Researcher: The target is the UPF0178 protein AWM68_16165 from Bacillaceae, possibly just one domain of it.

Target sequence: MEKLIGNVFVDADACPVVIKEEINKFSKKFNFEPIFVTSYAHASSTDQPGRWILVDASPEEVDLYIHNHSKQNDLVVTQDHALASLLLSKGVYVITPRGKQFQENEMERVLHERYMSAKARRSGKHSKGPAKFKKEDTERFCTVFCEILSNVEGK

Starting nanobody: QVQLVESGGGLVQPGGSLRLSCAASGFTVSNSIMGWYRQAPGKQRELVARFVQDIPTYYADSVKGRFTISGDNAKNTVYLQMNSLKPEDTAVYYCNAHRVRITGSEDGGDYWGQGTQVTVSS

Backbone model:
């Protein structure tokens, strides 16, 4: 049975510009509109095409928006492991900007830990650090993104 | 009606070269995820290379540096240039097209050609 990929949500606060650009190239090729979610404090990054959702200036508000609005067969781009665990349990595909696809069997241990609230507190840490993004990371992202779009399971 | 027609397979000596072609009809290759797969007898079909217009190209580790995938939009055709061929490259090579169905307005699906045999032997 062939699956339809639903909406594409992007945690834009932690997403390099080059990856947002690649997502927009995919969106033109495959006729979808990515939904970039960012905090109000980072609104200057909204100069890319696509639909932009601005939320309150708290790192947790981006995660909450994506969790509350995503559903089975949606695709989410994020590097937040706690968010990924919740999304995978809903049947959402999850990939990082560096091209790692999260797997549900991997995340089972994370869901049992009490640190989910602590990981939410640390999500802002990634938004502050400089990303030293390599060409290989972009290539890996595009490869895995294509695998998901073609309904080829990553593992 | 979607159709993929592979050509360019054959018998070649180790170290030789072949160029496979995949001519598409019923859709536009520039709007699809195009790929070459191969299947040796008794083995699973494996992805060799993937082409999406203006997106970085994927190659399996076993073929990096020897194989090149490319597209020609005017001919609606995808090519696989295979250089420095080895006996382990012997397989039936299949062209694949995946038409993405994210929001449902176009027919999506996974389409395969009939395959072309590549045999690398002395």
């Amino acid at each position: 049975m062939e699956k339809l990929i639903g909406n594409v949500f992007v945690d834009a606060d932690a997403c390099p510009v080059v990856i947002k650009e690649e997502i927009n190239k995919f969106s033109k090729k495959f006729n979808f509109e990515p939904i970039f979610v960012t905090s109000y404090a980072h609104a200057s990054s909204t100069d890319q095409p696509g639909r932009w959702i601005l939320v309150d200036a708290s790192p947790e508000e981006v995660d909450l928006y994506i969790h509350n609005h995503s559903k089975q067969n949606d695709l989410v781009v994020t590097q937040d492991h706690a968010l990924a665990s919740l999304l995978l349990s809903k049947g959402v595909y999850v990939i990082t900007p560096r091209g790692k696809q999260f797997q549900e069997n991997e995340m089972e241990r994370v869901l049992h830990e009490r640190y989910m609230s602590a990981k939410a507190r640390r999500s802002g840490k990634h938004s502050k650090g400089p990303a030293k993004f390599k060409k290989e990371d972009t290539e890996r992202f595009c490869t895995v993104f294509c695998e998901i779009l073609s309904n080829v399971e990553g593992k | 009606q979607v159709q993929l027609v592979e050509s360019g397979g054959g018998l070649v000596q180790p170290g030789g070269s072949l160029r496979l072609s995949c001519a598409a009809s019923g859709f536009t290759v520039s709007n699809s995820i195009m790929g070459w797969y191969r299947q040796a007898p008794g083995k699973q079909r494996e992805l060799v290379a993937r082409f999406v217009q203006d997106i970085p190209t994927y190659y399996a580790d076993s073929v990096k540096g020897r194989f090149t995938i490319s597209g020609d939009n005017a001919k609606n055709t995808v090519y696989l240039q295979m250089n420095s061929l080895k006996p382990e490259d012997t397989a039936v090579y299949y062209c694949n097209a995946h038409r993405v169905r994210i929001t449902g307005s176009e027919d999506g699906g996974d389409y395969w050609g009939q395959g072309t045999q590549v045999t690398v032997s002395s």

Numbering is sequential along each chain. Where is the site?

Modeller: It spans the target's helices around Phe30 and Cys146, plus loops containing Glu2, Ile5 and Phe32. The nanobody's CDR1 and CDR2 meet the helices, and CDR3 also reaches the loops. All structures and outcomes here are model predictions, untested by experiment.

Researcher: What does Val100Pro in CDR3 do?

Modeller: Predicted binding is stronger, making this the reference. Proline keeps valine's contacts with the target's Phe30 and Leu149, and its ring may stiffen the loop in a useful shape.

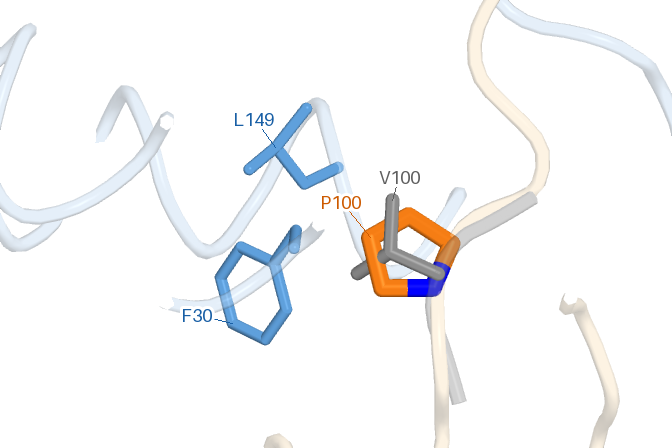
Val100Pro beside the target's Phe30 and Leu149, with the old side chain gray, the new one orange and target residues blue. Here and below, any dashes link polar atoms that lie close in one sampled model; some don't hold up in repeat predictions, and the text doesn't count them.

Researcher: And Ile33Tyr in CDR1 with Ser105Thr in CDR3?

Modeller: Predicted affinity falls sharply, and no reliable complex emerges. Ile33 rests against the target's Phe30, while Ser105 hydrogen-bonds to that residue's backbone. Tyrosine may be too bulky, but the effects can't be separated.

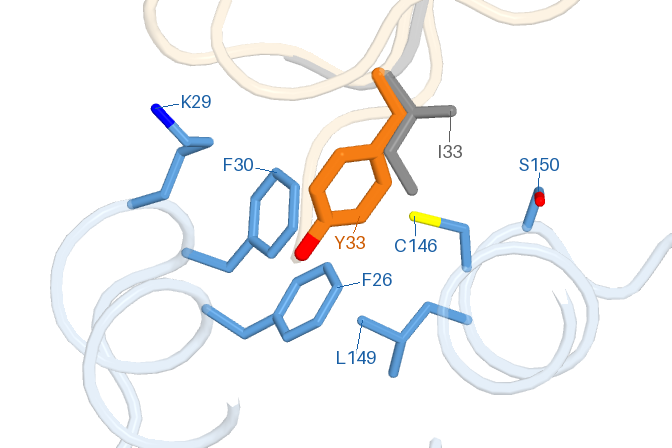
Ile33Tyr laid onto the earlier pose, near the target's Phe30, Cys146 and Leu149.

Researcher: What about His98Leu and Ser105Ile, both in CDR3?

Modeller: The pair is predicted to be very harmful, leaving the binding position uncertain. His98 hydrogen-bonds to the target's Glu2 and Leu149 backbone. Neither replacement side chain can form hydrogen bonds, though either could be responsible.

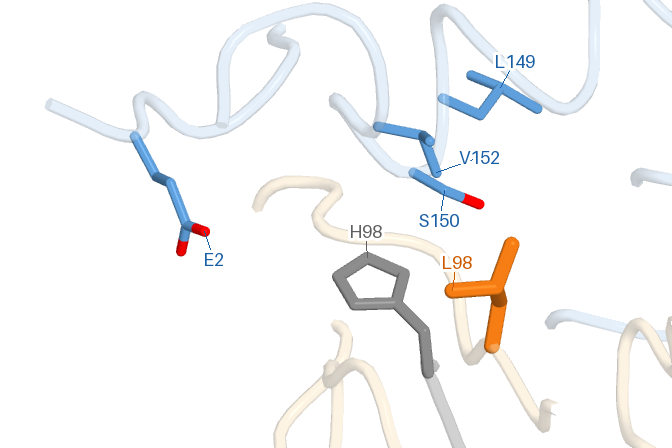
His98Leu near the target's Glu2, Leu149 and Ser150.

Researcher: How does Pro56Leu in CDR2 fare with Gly108Pro in CDR3?

Modeller: Computed binding goes up greatly, and both enter the reference. Pro56 touches the target's Glu139 and Cys142, whereas leucine lies along Cys142, Thr143 and Cys146, plausibly covering that helix better. Gly108 only grazes Glu2, and proline makes no lasting contact, but could contribute through loop shape.

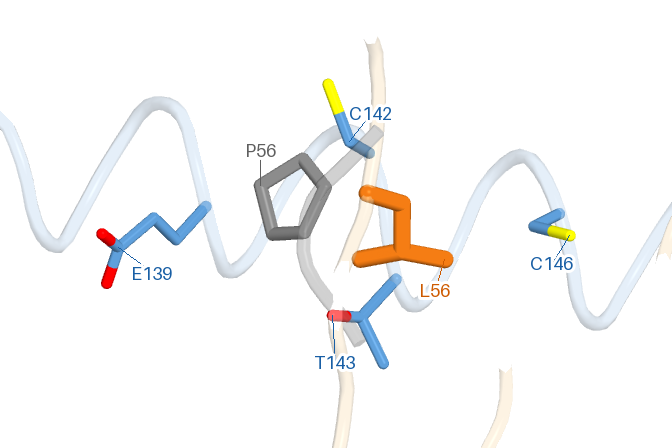
Pro56Leu near the target's Glu139, Cys142, Thr143 and Cys146.

Researcher: Does Arg101Asn in CDR3 matter?

Modeller: It is predicted to be harmless, without a gain, so arginine stays. Asparagine loses the salt bridge to the target's Glu2 but still touches Glu2, Lys3 and Leu4 and keeps the backbone hydrogen bond with Ile5. The charge seems dispensable.

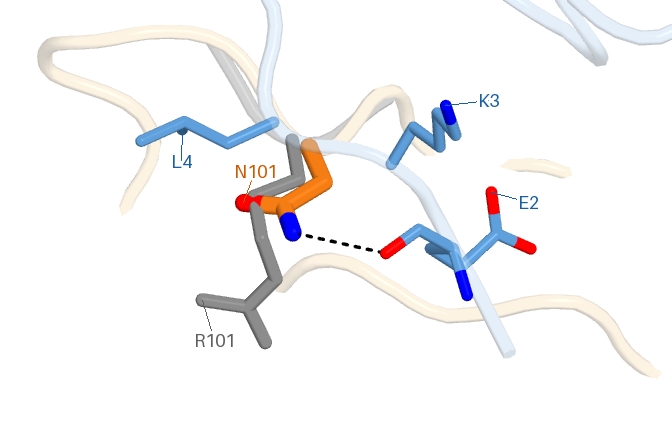
Arg101Asn beside the target's Glu2, Lys3 and Leu4.

Researcher: Suppose Ile33Thr is combined with Ile102Thr and Ser105Arg in CDR3?

Modeller: Predicted binding is far weaker, with no dependable placement. In the reference, Ile33 meets the target's Phe30 and Cys146, Ile102 meets Ile5, Phe32 and Leu149, and Ser105 bonds backbone to backbone with Asn31. Smaller, polar threonines probably suit those hydrophobic surfaces poorly; arginine's share is unknown.

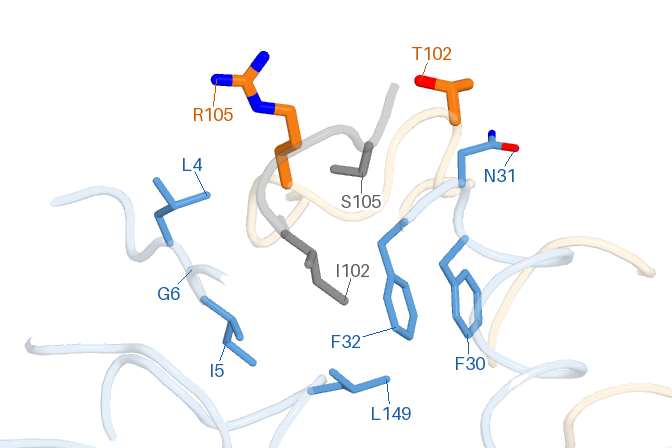
Ile102Thr and Ser105Arg laid onto the earlier pose, near the target's Ile5, Asn31 and Phe32.

Researcher: What happens with Arg50Lys, Gln53Gly and Leu56Phe in CDR2?

Modeller: Computed binding goes down steeply. Lysine contacts the target's Cys146, which arginine only brushes, and phenylalanine adds Phe26 to leucine's contacts. However, Gln53's backbone bond to Lys29 disappears, and the binder's Ile55 leaves Cys142. Flexible glycine or the bulky ring may unsettle CDR2.

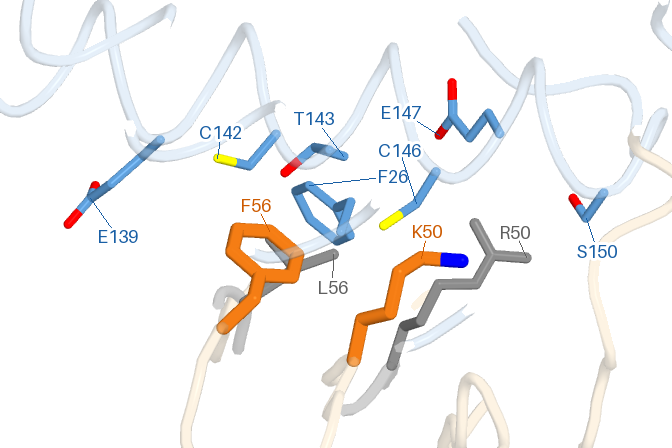
Leu56Phe and Arg50Lys near the target's Phe26, Cys142 and Cys146.

Researcher: And His98Ile, Thr103Arg and Ser105Gly in CDR3?

Modeller: Together they are predicted to be helpful, and this design becomes the reference. Arg103 retains threonine's backbone bond with the target's Ile5 and its Gly6 contact, and adds a hydrogen bond to Asn7, despite the like-charged Lys71 nearby. Ile98 still touches Ser150 but loses histidine's bond to Leu149, and Gly105 gives up the Asn31 bond. Reaching Asn7 may help, though no mutation can be credited individually.

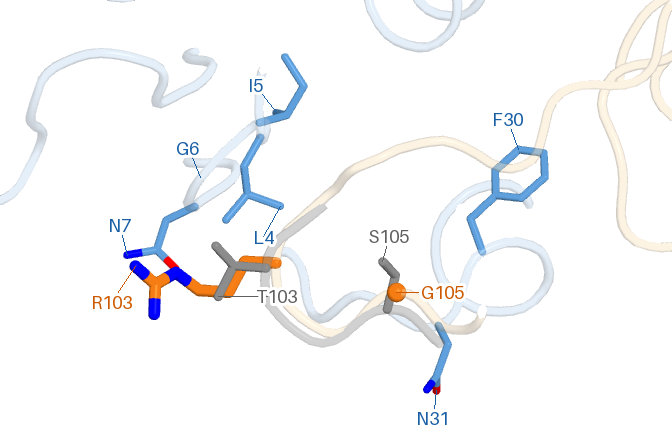
Thr103Arg and Ser105Gly near the target's Ile5, Asn7 and Asn31.

Researcher: How about Ile102Tyr alone?

Modeller: Predicted affinity drops a long way. Tyrosine touches the target's Phe30 and Leu149 as well as isoleucine's partners, Ile5 and Phe32. But the binder's Arg101 loses its backbone bond with Ile5, suggesting that the ring wedges the loop away.

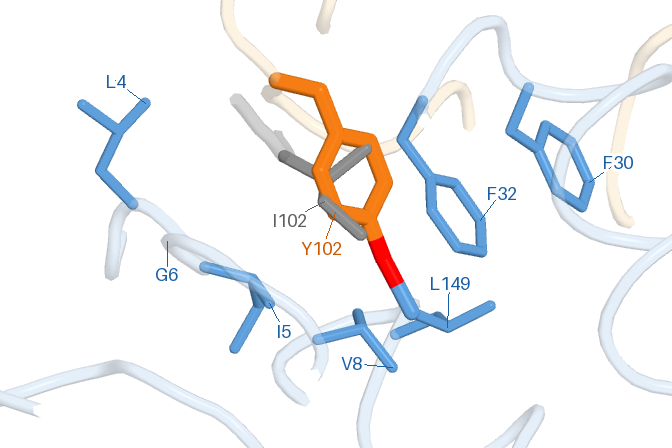
Ile102Tyr among the target's Ile5, Phe30, Phe32 and Leu149.

Researcher: What does Ile33Arg do?

Modeller: It makes predicted binding much weaker. Arginine keeps isoleucine's contact with the target's Cys146 but loses Phe30, while the binder's Ile55 and Tyr58 lose Cys142 and Thr143, respectively. A long, charged side chain seems ill-suited to this hydrophobic spot.

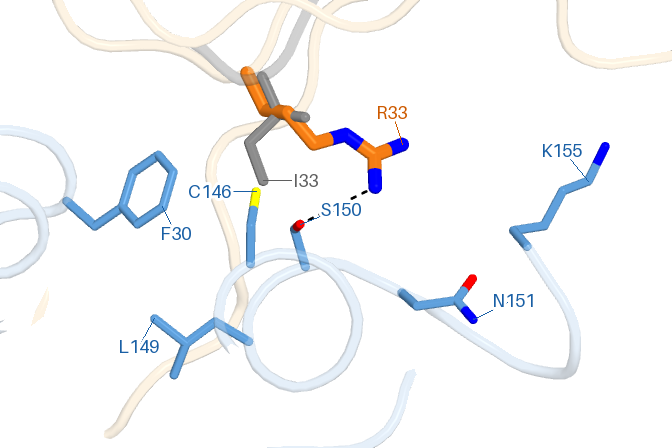
Ile33Arg near the target's Phe30 and Cys146.

Researcher: And Ile102Val with Gly105Pro?

Modeller: Computed binding goes down substantially. Valine still reaches the target's Ile5 and Phe32, but proline loses glycine's faint contacts, and the binder's Gly104 no longer bonds to Asn31. Valine may underfill the space, or proline may distort the turn.

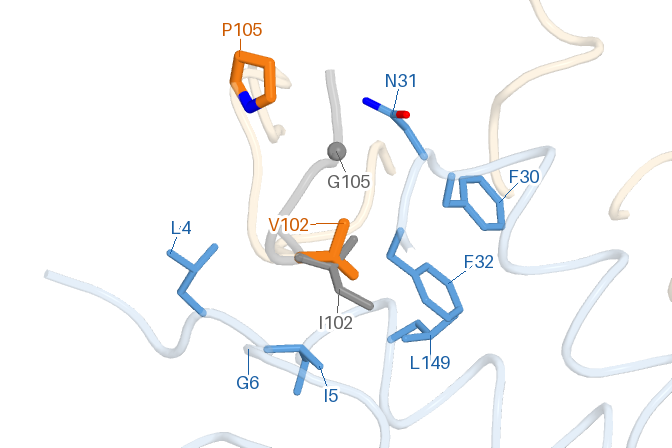
Ile102Val and Gly105Pro near the target's Ile5, Asn31 and Phe32.

Researcher: What about Arg50Leu and Tyr58Leu in CDR2?

Modeller: Predicted affinity falls. Position 50 is marginal with either residue, but Leu58 only skims the target's Thr143, where tyrosine sits firmly. The binder's Val52 also loses Phe30. Reduced coverage of the helices is a plausible cause.

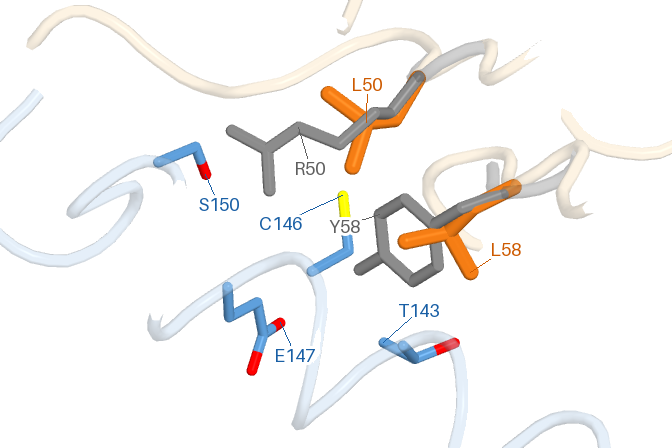
Arg50Leu and Tyr58Leu near the target's Thr143 and Cys146.

Researcher: How do Pro100Leu and Gly104Tyr in CDR3 fare?

Modeller: They are predicted to be highly harmful. Leucine adds the target's Ser150 to proline's contacts, but tyrosine loses glycine's bond to Asn31. The binder's Arg101 and Arg103 both lose their backbone bonds with Ile5, so either mutation may reshape the loop.

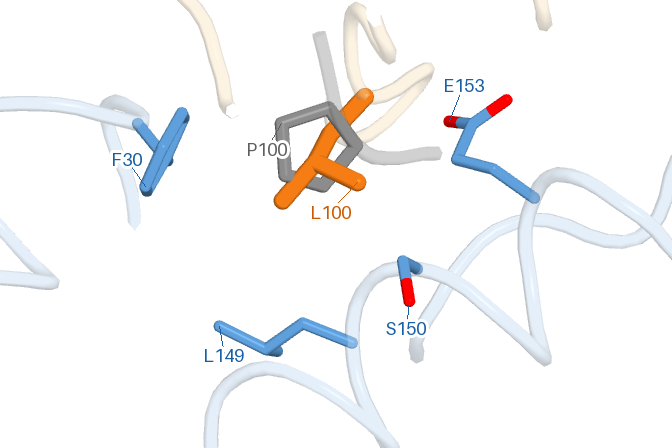
Pro100Leu near the target's Phe30, Leu149 and Ser150.

Researcher: And Asp54Trp in CDR2?

Modeller: Predicted binding is far weaker, and the nanobody can't be placed reliably. Asp54 hardly reaches the target's Lys25, so its contacts don't explain this.

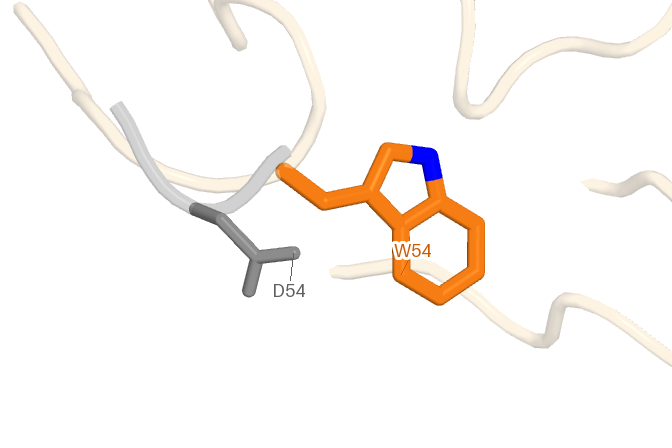
Asp54Trp laid onto the earlier pose, with no target residue close enough to draw.

Researcher: What of Ser30Ala in CDR1, with Arg50Lys and Arg101Lys?

Modeller: Computed binding is about level, and the reference stands. Alanine preserves serine's backbone bond to the target's Lys29, and Lys50 contacts Cys146. Lys101 loses the Glu2 salt bridge but keeps the Ile5 backbone bond. Tolerance of Lys50 here points toward Gln53Gly or Leu56Phe in the earlier CDR2 loss.

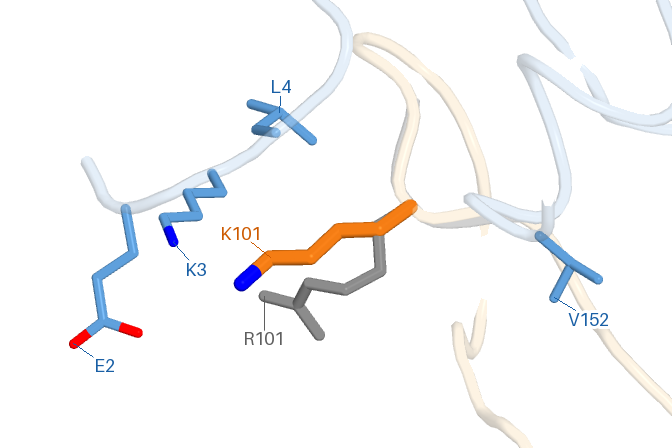
Arg101Lys near the target's Glu2 and Leu4.

Researcher: And Arg50Glu, Tyr58Asp and Ile102Tyr together?

Modeller: Predicted affinity plunges, with no credible arrangement. Ile102Tyr is already costly alone. Glu50 could also repel the target's Glu147, and Asp58 removes the ring lying against Thr143, but their shares are unknown.

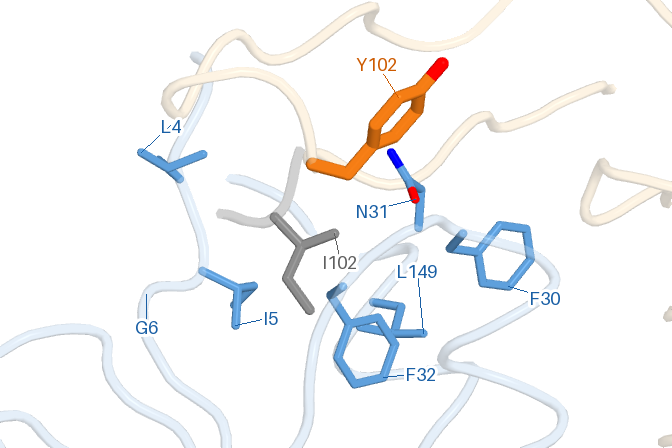
Ile102Tyr laid onto the earlier pose, near the target's Ile5, Phe30 and Phe32.

Researcher: What does Ile33Thr do by itself?

Modeller: It is predicted to be severely harmful, leaving the complex uncertain. Threonine branches like isoleucine but is shorter and polar, so the target's Phe30 and Cys146 apparently need fuller hydrophobic cover.

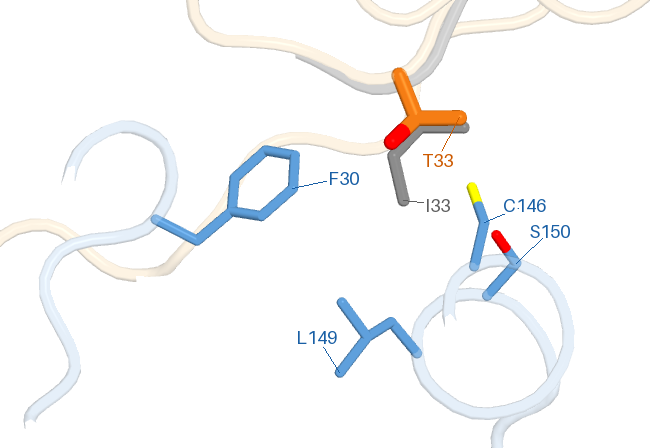
Ile33Thr laid onto the earlier pose, near the target's Phe30 and Cys146.

Researcher: And Ile102Ser?

Modeller: Computed binding goes down markedly, and the nanobody shifts. Isoleucine's contacts with the target's Ile5 and Phe32 give way to a backbone bond to Asn31, and both backbone-to-backbone bonds with Ile5 vanish. Serine is probably too small and polar to anchor the loop.

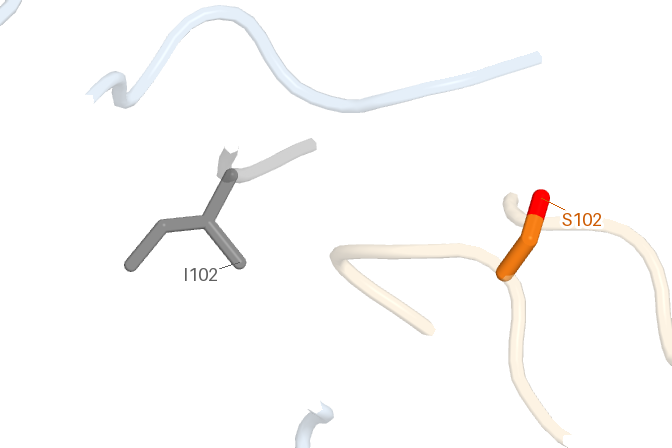
Ile102Ser with the old binder laid onto the new pose, and no target residue close enough to draw.

Researcher: Which design is best overall?

Modeller: The one carrying Pro56Leu, His98Ile, Val100Pro, Thr103Arg, Ser105Gly and Gly108Pro. Its predicted binding is far stronger than the starting nanobody's, and its interface is confidently modelled.

Final sequence: QVQLVESGGGLVQPGGSLRLSCAASGFTVSNSIMGWYRQAPGKQRELVARFVQDILTYYADSVKGRFTISGDNAKNTVYLQMNSLKPEDTAVYYCNAIRPRIRGGEDPGDYWGQGTQVTVSS

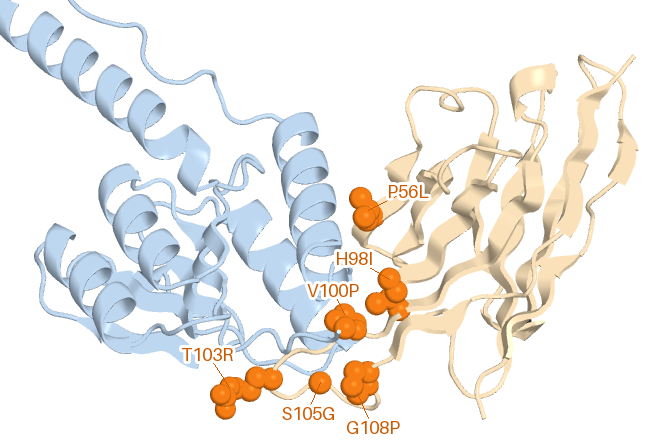
The final complex, with the target pale blue, the binder pale orange and side chains that differ from the start as orange spheres.

Researcher: So what does this target want?

Modeller: The predictions favor closely fitting hydrophobic side chains: the binder's Ile33 against the target's Phe30 and Cys146, Ile102 against Ile5 and Phe32, and Pro100 against Phe30 and Leu149. Binder residues Ile55, Leu56 and Tyr58 cover the helices, though none is varied alone.

They also favor a CDR3 shape that lets positions 101 and 103 pair with the target's Ile5 backbone and Gly104 bond to Asn31. Charge at 101 appears optional. They argue against polar or oversized replacements at 33 and 102, tryptophan at 54, and extra contacts that cost those backbone bonds.